Reading a binder's interface with Arthroderma otae subtilisin-like protease 9, one replacement at a time

The target is the inhibitor I9 domain of subtilisin-like protease 9 from the fungus Arthroderma otae. Domains of this family typically act as built-in inhibitors that hold a protease inactive until they are removed.

Target sequence: SYIVVMKGAVTEAEFKDHQVWASRIHRRSKRDGAADGLDGLKTTFDFQGFKAYCGTFDKESIERITRSSDVDYVEADRVVKM

The site combines a greasy strand surface with more polar edges. Target F45, F47 and F50 supply aromatic surface, with I3 and C54 nearby, while K42, T43, T44, D46, Y73 and E75 add polar or charged groups. Loops contribute Q48 and G49 on one side, and D77, V79, V80, K81 and M82 on another.

The binder is an antibody Fv, a heavy-chain and a light-chain variable domain. Its binding loops are called CDRs, H1 to H3 and L1 to L3, and residues are counted straight along each chain as shown.

Starting design: VH: QVQLQESGPGLVKPSETLSLTCTVSGGSIYRSFVFWGWIRQPPGKGLEWIGSIYHTGFASYNPSLKSRVTISVDTSKNQFSLKMNSMTAADTAVYYCARQQLAYIPGSPHTPLAALDYWGQGTLVTVSS VL: QSALTQPPSVSGAPGQRVAISCTGSSANIGAGNYVHWYQQLPRTAPKLLIYGNSNRPSGVPDRFSGSQSGTSASLVITGLQPEDEADYFCQSYDSSLKATVFGTGTKVTVL

The predicted pose of the binder on its target:
């Protein structure tokens, strides 16, 4: 599970385009059998200008996502409850 | 258990810069989906959010204050800080630091929970000549 | 300038029910953004009382409850106790301002 954090300059439209692209990466990887049991993009965040999403991706997919020019960084994720 | 403590001068002269530090103990400032915030309360008045910062240095600010506010983080000291330029008498207030916890609810809309779950005790800052 | 409006004060006798409204707009509560509530006892820091419209943190008595409908939210205190005399603030996120916003605050007086 990963958190993908977008760069500060990324617009809402660019964020949506990125989400579509990341979802396509996952679907291709799942079709190839590398992402069995993984969901891809699950939840998006847009809070106070902070744009991020979380999901479950295989290593090759997340490495490709990390190289996107719109991505600031990627972290391993844990769901946090109050 | 996370604890937050404000520190800094209680008296600031008009036109000078306020500098406050919040020290976080009982937990790491380096946490995903946690913002570290500054809130103020003029005597007898309500609460005003000043701004919040993520551990990476990404900060957001109240639009009405952003031109004179800078928030920074020092993860090696487990601290975050507020600088506010051009202080006036209207800026006299109790200043709080607080943890803003973002939380994911499965099946929820795109907006996360973003509650201020831990607060410092507050420090009074008076702007007087 | 507050994006969230609360009555300045409400009062009740011990054991009674009081309700505090938090009126927002389509840019904050009406945008689907959650409402949180804080209790501020005299000369103390605010304390999280309700989060995510209706959830109580550990240690908050069940006589405190929250709800949300449309562009507004409500905090209800049943079985009012003398120690509930405090200021209460709602808080949400305003999507237009891209900012955390607090309500104007309500003083609860126990008669």
């Amino acid at each position: 599970s990963y958190i993908v954090v977008m760069k500060g300059a990324v617009t809402e439209a660019e964020f949506k385009d990125h989400q579509v692209w990341a979802s396509r990466i996952h679907r291709r990887s799942k079709r190839d059998g590398a992402a069995d049991g993984l969901d891809g993009l699950k939840t998006t965040f847009d809070f106070q200008g902070f744009k991020a999403y979380c999901g479950t991706f295989d290593k090759e997919s997340i490495e490709r996502i990390t190289r996107s020019s719109d991505v600031d960084y990627v972290e391993a994720d844990r769901v946090v409850k109050m | 258990q996370v604890q937050l403590q404000e520190s800094g001068p209680g008296l600031v002269k008009p036109s000078e810069t306020l500098s406050l530090t919040c020290t976080v103990s009982g937990g790491s400032i380096y946490r995903s989906f946690v913002f570290w915030g500054w809130i103020r309360q003029p005597p007898g008045k309500g609460l005003e959010w000043i701004g919040s910062i993520y551990h990476t240095g990404f900060a957001s600010y109240n639009p009405s204050l952003k031109s004179r506010v800078t928030i920074s983080v020092d993860t090696s000291k487990n601290q975050f800080s507020l600088k506010m330029n051009s202080m006036t008498a209207a800026d006299t207030a109790v200043y709080y630091c607080a943890r803003q916890q973002l939380a994911y609810i499965p099946g929820s809309p795109h907006t996360p929970l973003a509650a201020l779950d831990y607060w410092g005790q507050g420090t009074l800052v008076t702007v007087s000549s | 300038q507050s994006a969230l409006t609360q009555p300045p004060s409400v009062s009740g006798a011990p054991g009674q029910r009081v309700a505090i409204s938090c009126t927002g707009s389509s840019a904050n509560i009406g945008a689907g953004n959650y409402v949180h509530w804080y209790q501020q006892l005299p000369r103390t820091a605010p304390k999280l009382l309700i989060y995510g419209n209706s959830n109580r943190p550990s240690g908050v008595p069940d006589r405190f409850s929250g709800s949300q409908s449309g562009t507004s939210a409500s905090l209800v205190i049943t079985g009012l106790q003398p120690e509930d005399e405090a200021d209460y603030f709602c808080q949400s996120y305003d999507s237009s301002l891209k900012a955390t916003v607090f309500g104007t605050g309500t003083k609860v007086t126990v008669l």

Every structure and every binding outcome here comes from computation; nothing has been measured at the bench. Each variant is compared with the running best, which is at first the starting design.

What happens when heavy-chain L102->K, in CDR-H3, trades a greasy side chain for a charged one?

Result: the L102->K variant is predicted to diminish binding by a large margin, and the starting design remains the running best. Heavy-chain L102 rests against target F47. With lysine the model finds no dependable placement, so there are no new contacts to compare. A likely reason is that a positive charge is a poor substitute for a greasy side chain beside a phenylalanine.

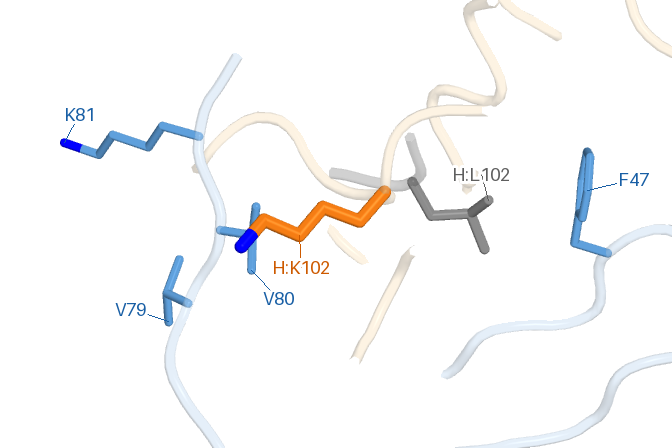
Heavy-chain L102->K laid onto the earlier design's pose, with the old side chain gray, the new one orange and target F47, V79, V80 and K81 blue. The close-ups each come from a single predicted structure, whose polar contacts are dashed; the text goes by what most predictions agree on, which may be fewer bonds.

What if three positions change together: heavy-chain F35->R/Y54->K, in CDR-H1 and CDR-H2, and light-chain T100->N, in CDR-L3?

Result: a large predicted loss, so none of the three is kept. Before the change, heavy-chain F35 lies against target F50, Y54 touches F50 and Y73, and light-chain T100 hydrogen-bonds to Q48 through both side chain and backbone. The variant again has no trustworthy placement. Putting two positive charges where aromatic rings met F50 probably hurts, but the trio cannot show which replacement matters most.

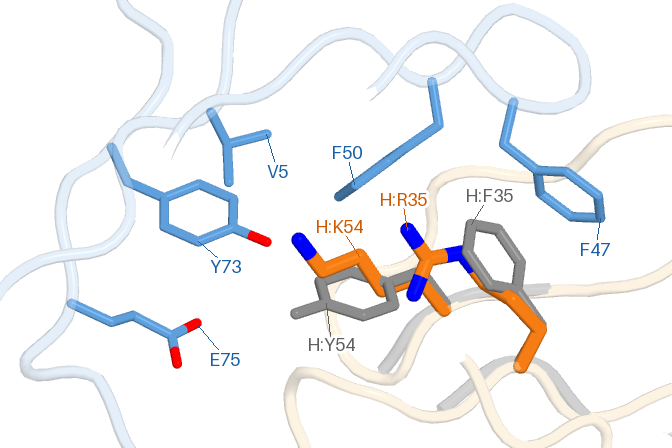
Heavy-chain F35->R and Y54->K laid onto the earlier design's pose, near target V5, F47, F50, Y73 and E75.

How does the interface respond to heavy-chain A103->S/P106->E/P112->T, all within CDR-H3?

Result: predicted binding is improved, and all three replacements carry forward into a new running best. Heavy-chain A103 only grazes target V80 and M82; S103 hydrogen-bonds to the backbone of both. P106 has no lasting contact, whereas E106 forms a salt bridge with K81. T112 keeps P112's contacts with F45 and F47 and adds a hydrogen bond to the backbone of D46. The new polar partners plausibly help, though the gain belongs to the set, not to any one member.

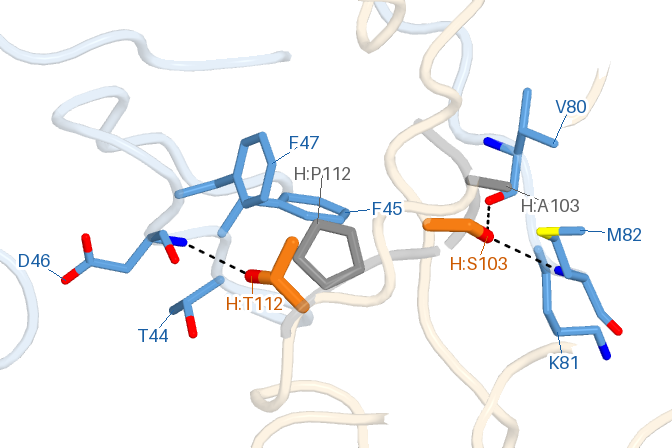
Heavy-chain A103->S and P112->T, near target T44, F45, D46, F47, V80, K81 and M82.

Light-chain T100, in CDR-L3, can also be changed alone. What does T100->S do, keeping the hydroxyl but dropping a methyl group?

Result: this variant ranks lower, and threonine stays. Light-chain S100 keeps a side-chain hydrogen bond to target Q48 but loses the one made by its backbone. Some heavy-chain contacts also go, including F33 with C54 and P109 with T43. The smaller side chain may hold this part of the loop less well.

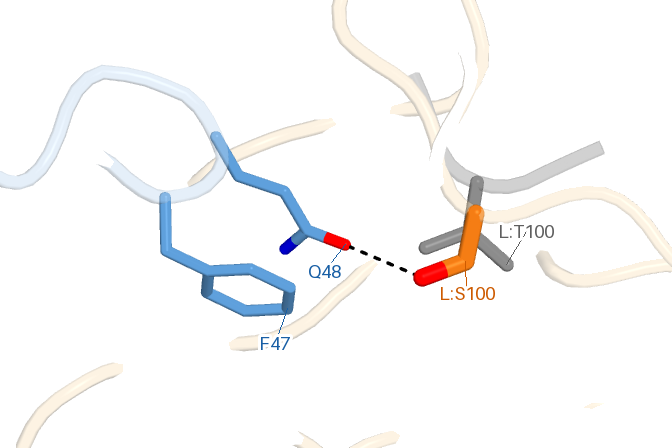
Light-chain T100->S, near target F47 and Q48.

Next comes a mixed set, heavy-chain F58->Y/H110->N/T112->P, in CDR-H2 and CDR-H3. Does it help to add a hydroxyl at 58, shorten 110 and return 112 to proline?

Result: predicted binding is reduced, and the running best is unchanged. Heavy-chain Y58 still meets target G49 but no longer F50. H110 rests on T43 and hydrogen-bonds to T44, while N110 merely brushes both. P112 retains F45 but gives up F47 and the bond to the backbone of D46. Lost polar and aromatic contacts fit the outcome, but the three effects cannot be separated.

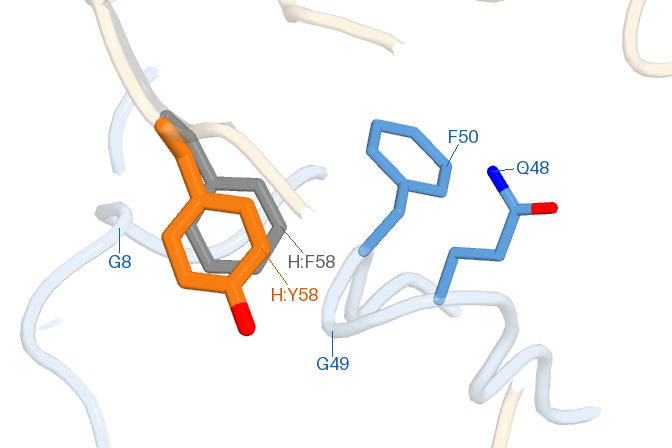
Heavy-chain F58->Y, with the old binder laid onto the new pose, near target G8, Q48, G49 and F50.

Can an aromatic ring do the work of an acid at heavy-chain position 106? The replacement is E106->Y, in CDR-H3.

Result: a predicted loss, so E106 is retained. The glutamate's salt bridge with target K81 disappears, and Y106 has only a glancing contact with that lysine. Elsewhere, heavy-chain S103 no longer bonds to the backbone of V80. The simplest inference is charge: tyrosine cannot offer K81 the negative partner that glutamate does.

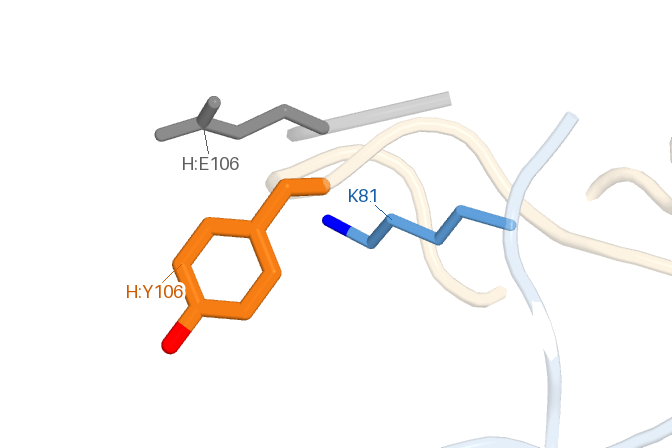
Heavy-chain E106->Y, near target K81.

What follows from making two CDR-H3 positions greasier and enlarging a light-chain framework ring, as heavy-chain Q100->I/S103->V with light-chain Y51->W?

Result: this set is predicted to diminish binding, and none of it is carried forward. Heavy-chain I100 has a weaker hold on target F47 than Q100 does. V103 touches K81 and M82 but cannot make S103's hydrogen bonds to the backbone of V80 and M82. Light-chain W51 still meets M82, just as Y51 does. Losing the serine's polar group is one plausible cause, but the variant does not isolate it.

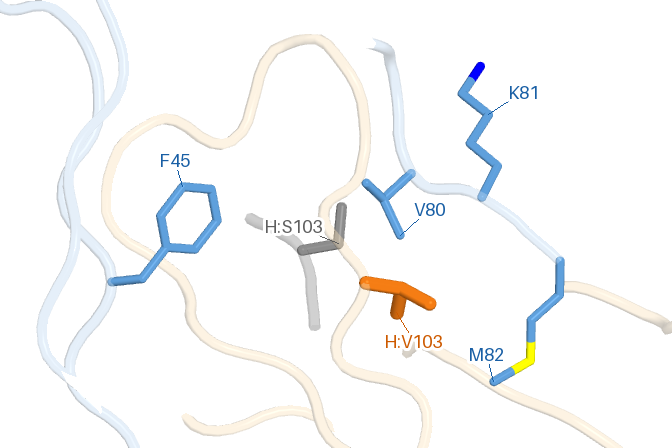
Heavy-chain S103->V, near target F45, V80, K81 and M82.

Would a larger aromatic side chain suit heavy-chain position 55, in CDR-H2? The replacement is H55->Y.

Result: the variant ranks lower, and histidine stays. In the running best, heavy-chain H55 has no lasting contact with the target, and Y55 adds only a faint touch on Y73. Heavy-chain A115 gains M82, while P109 loses both T43 and a backbone hydrogen bond with T44. The local contacts do not account for the loss.

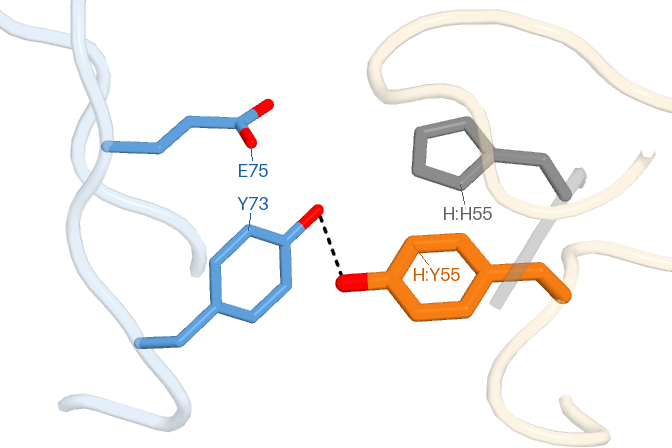
Heavy-chain H55->Y, near target Y73 and E75.

What if heavy-chain H110, in CDR-H3, becomes purely greasy through H110->I?

Result: predicted binding is reduced, and H110 remains. The histidine rests on target T43 and hydrogen-bonds to T44; I110 has no lasting contact with the target. Neighboring P109 also loses its contacts with the same two threonines. Isoleucine has no polar side-chain group to offer T44, which probably contributes.

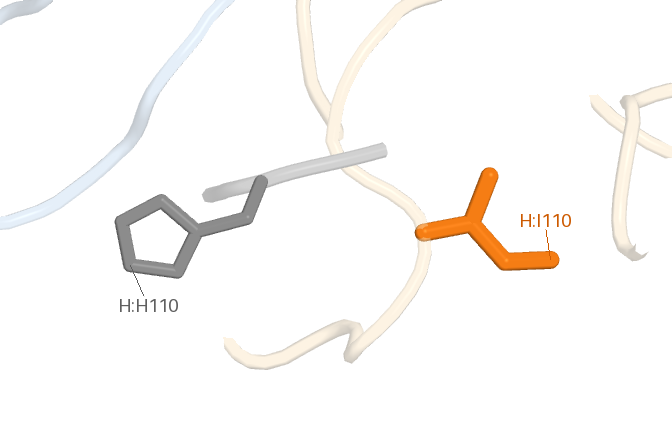
Heavy-chain H110->I, with the old binder laid onto the new pose and no target residue close enough to be drawn.

Does a longer, positively charged side chain improve heavy-chain position 101, in CDR-H3? Here the replacement is Q101->R.

Result: a predicted loss, despite a contact that looks like progress. Heavy-chain Q101 only skims target V80 and M82, whereas R101 settles on V80 and hydrogen-bonds to its backbone. At the same time, S103 loses its own bond to that backbone and Y104 loses V79. One contact may simply be displacing another. The running best keeps Q101.

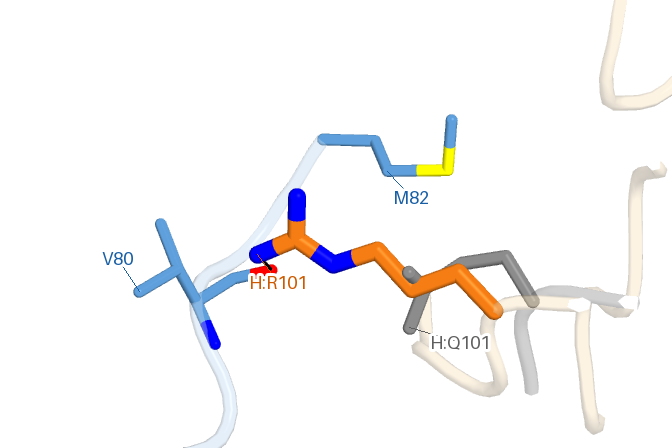
Heavy-chain Q101->R, near target V80 and M82.

Heavy-chain F35 returns, this time alone. Is histidine, a smaller and more polar ring, an adequate stand-in in CDR-H1 as F35->H?

Result: no; predicted binding is reduced, and F35 stays. Heavy-chain H35 still lies against target F50, so the direct contact survives in kind. Contacts are lost elsewhere, among them F33 with C54 and S103 with the backbone of V80. Histidine's greater polarity may suit this greasy spot less well.

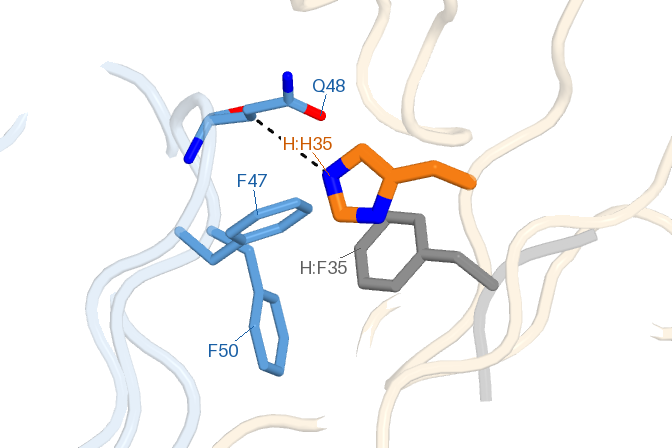
Heavy-chain F35->H, near target F47, Q48 and F50.

Now for its neighbor in CDR-H1. What does heavy-chain F33->L do, giving up an aromatic ring for a smaller greasy side chain?

Result: a large predicted gain, and F33->L joins the running best. Heavy-chain F33 touches target I3, F45, F50, A52 and C54; L33 keeps the first three and drops the last two. Meanwhile H55 gains a hydrogen bond to E75, and L102 gains contact with F45. A smaller greasy side chain may fit better here. The lesson is that fewer contacts at one position need not mean a weaker predicted interface.

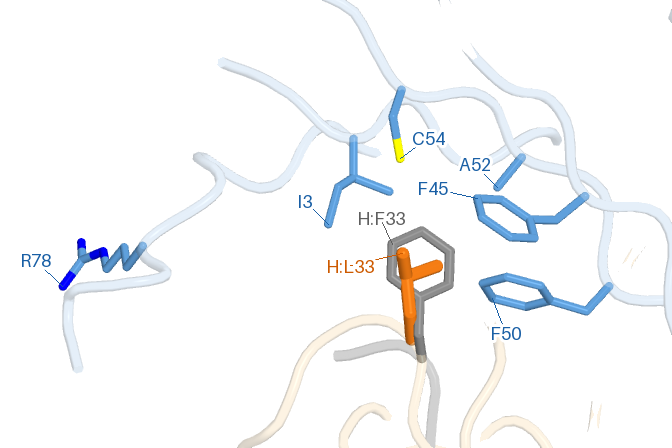
Heavy-chain F33->L, near target I3, F45, F50, A52, C54 and R78.

Can light-chain Y93, in CDR-L3, give way to a compact residue with no ring hydroxyl? The replacement is Y93->P.

Result: yes; the variant ranks higher and becomes the running best. Light-chain Y93 touches target F47 and Q48 and hydrogen-bonds to the backbone of Q48, yet P93 has no lasting contact at all. Heavy-chain S60 changes from bonding to the backbone of Q48 to bonding to its side chain, and T112 loses F47. These contacts do not explain the gain.

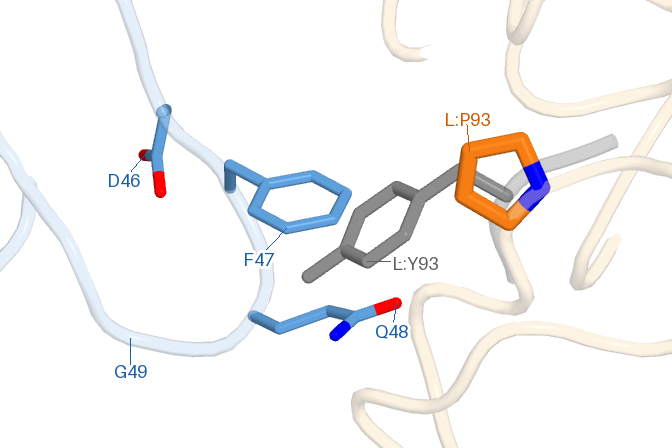
Light-chain Y93->P, near target D46, F47, Q48 and G49.

Is the positive charge at light-chain position 98 doing anything useful? K98->Q, also in CDR-L3, removes it but keeps a polar side chain.

Result: predicted binding is essentially unchanged, so the running best keeps K98. Both light-chain K98 and Q98 rest against target Q48. With the same contact on either side of the comparison, the charge appears to matter little here.

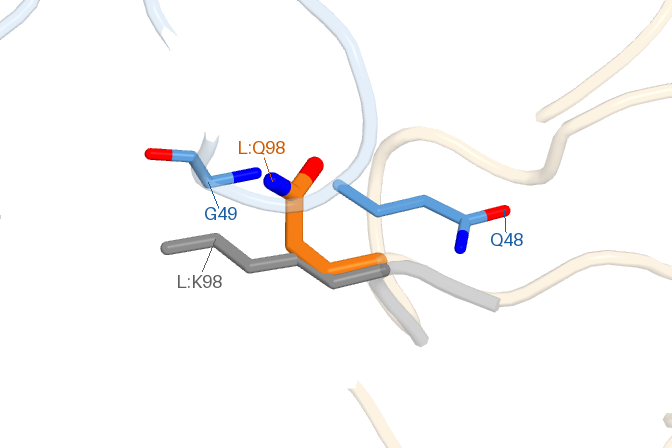
Light-chain K98->Q, near target Q48 and G49.

How much can one methyl group count for? Heavy-chain A114->G, in CDR-H3, removes just that.

Result: a large predicted loss, and alanine stays. Heavy-chain A114 rests on target F47; G114 has no lasting contact. The effect reaches further, as T56 loses its hydrogen bond to Y73 and L102 loses F45. Glycine has no side chain to place against F47, and its extra flexibility may also unsettle the loop.

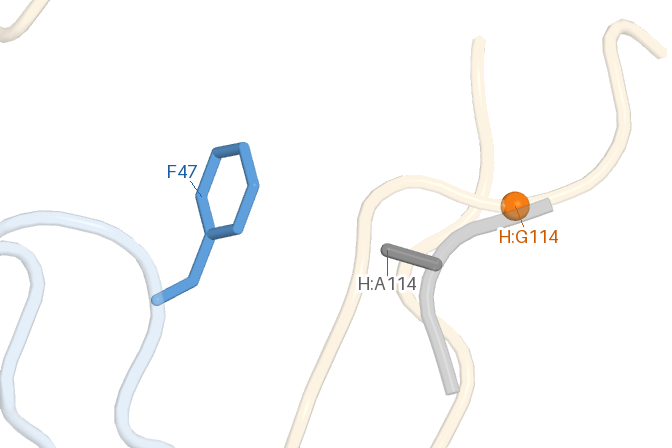
Heavy-chain A114->G, near target F47.

Finally, what if heavy-chain F58, in CDR-H2, becomes the small, rigid residue proline, as F58->P?

Result: this variant is predicted to diminish binding, and F58 is retained. The phenylalanine covers target G49 and F50, while P58 reaches neither in a lasting way. Y54 also loses its contact with E75. Loss of the aromatic surface against F50 is a reasonable explanation.

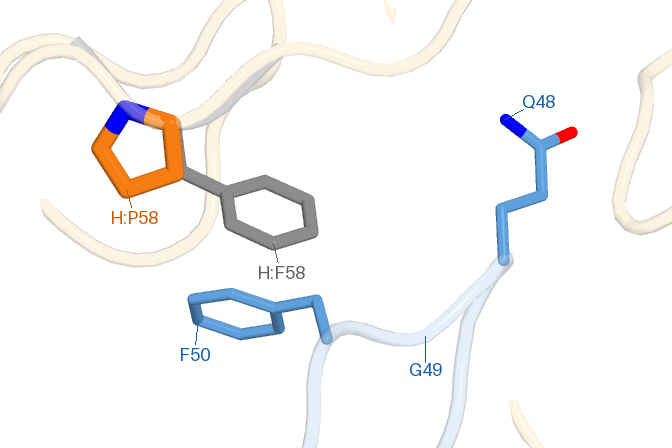
Heavy-chain F58->P, near target Q48, G49 and F50.

The overall best is therefore the variant carrying heavy-chain F33->L/A103->S/P106->E/P112->T and light-chain Y93->P. It ranks far higher than the starting design, and its modelled interface is a confident one, though whether it binds in reality is unknown.

Final design: VH: QVQLQESGPGLVKPSETLSLTCTVSGGSIYRSLVFWGWIRQPPGKGLEWIGSIYHTGFASYNPSLKSRVTISVDTSKNQFSLKMNSMTAADTAVYYCARQQLSYIEGSPHTTLAALDYWGQGTLVTVSS VL: QSALTQPPSVSGAPGQRVAISCTGSSANIGAGNYVHWYQQLPRTAPKLLIYGNSNRPSGVPDRFSGSQSGTSASLVITGLQPEDEADYFCQSPDSSLKATVFGTGTKVTVL

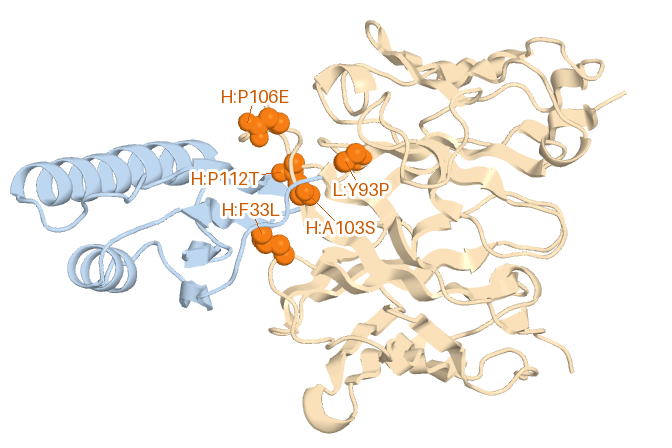
The whole final complex, with the target pale blue, the binder pale orange and the side chains that differ from the start shown as orange spheres.

What does this target want from a binder? The predictions favor a greasy center framed by well-placed polar groups. Against target F45, F47 and F50, they favor heavy-chain L33, F35, F58, L102 and A114. Lysine at 102 and glycine at 114 each carry a large predicted penalty, and histidine at 35 or proline at 58 a plain one. Bigger is not always better, since leucine outranks phenylalanine at 33.

Around that center, polar side chains need matching partners. Heavy-chain E106 suits K81, and H110 suits T43 and T44; replacing either one alone lowers predicted binding. S103, facing the backbone of V80 and M82, and T112, facing the backbone of D46, look favorable too, but they were tested only in groups, so their separate worth is uncertain. On the light chain, T100 is preferred to serine beside Q48, K98 can apparently become glutamine at little cost, and proline is favored at 93 for reasons the contacts leave open.

The predictions advise against placing positive charge among the phenylalanines, trimming small side chains that fill a contact, or swapping a matched polar group for a greasy one. They also advise against judging a replacement by its own contacts alone: R101 gains some and ranks lower, while P93 loses all of its own and ranks higher.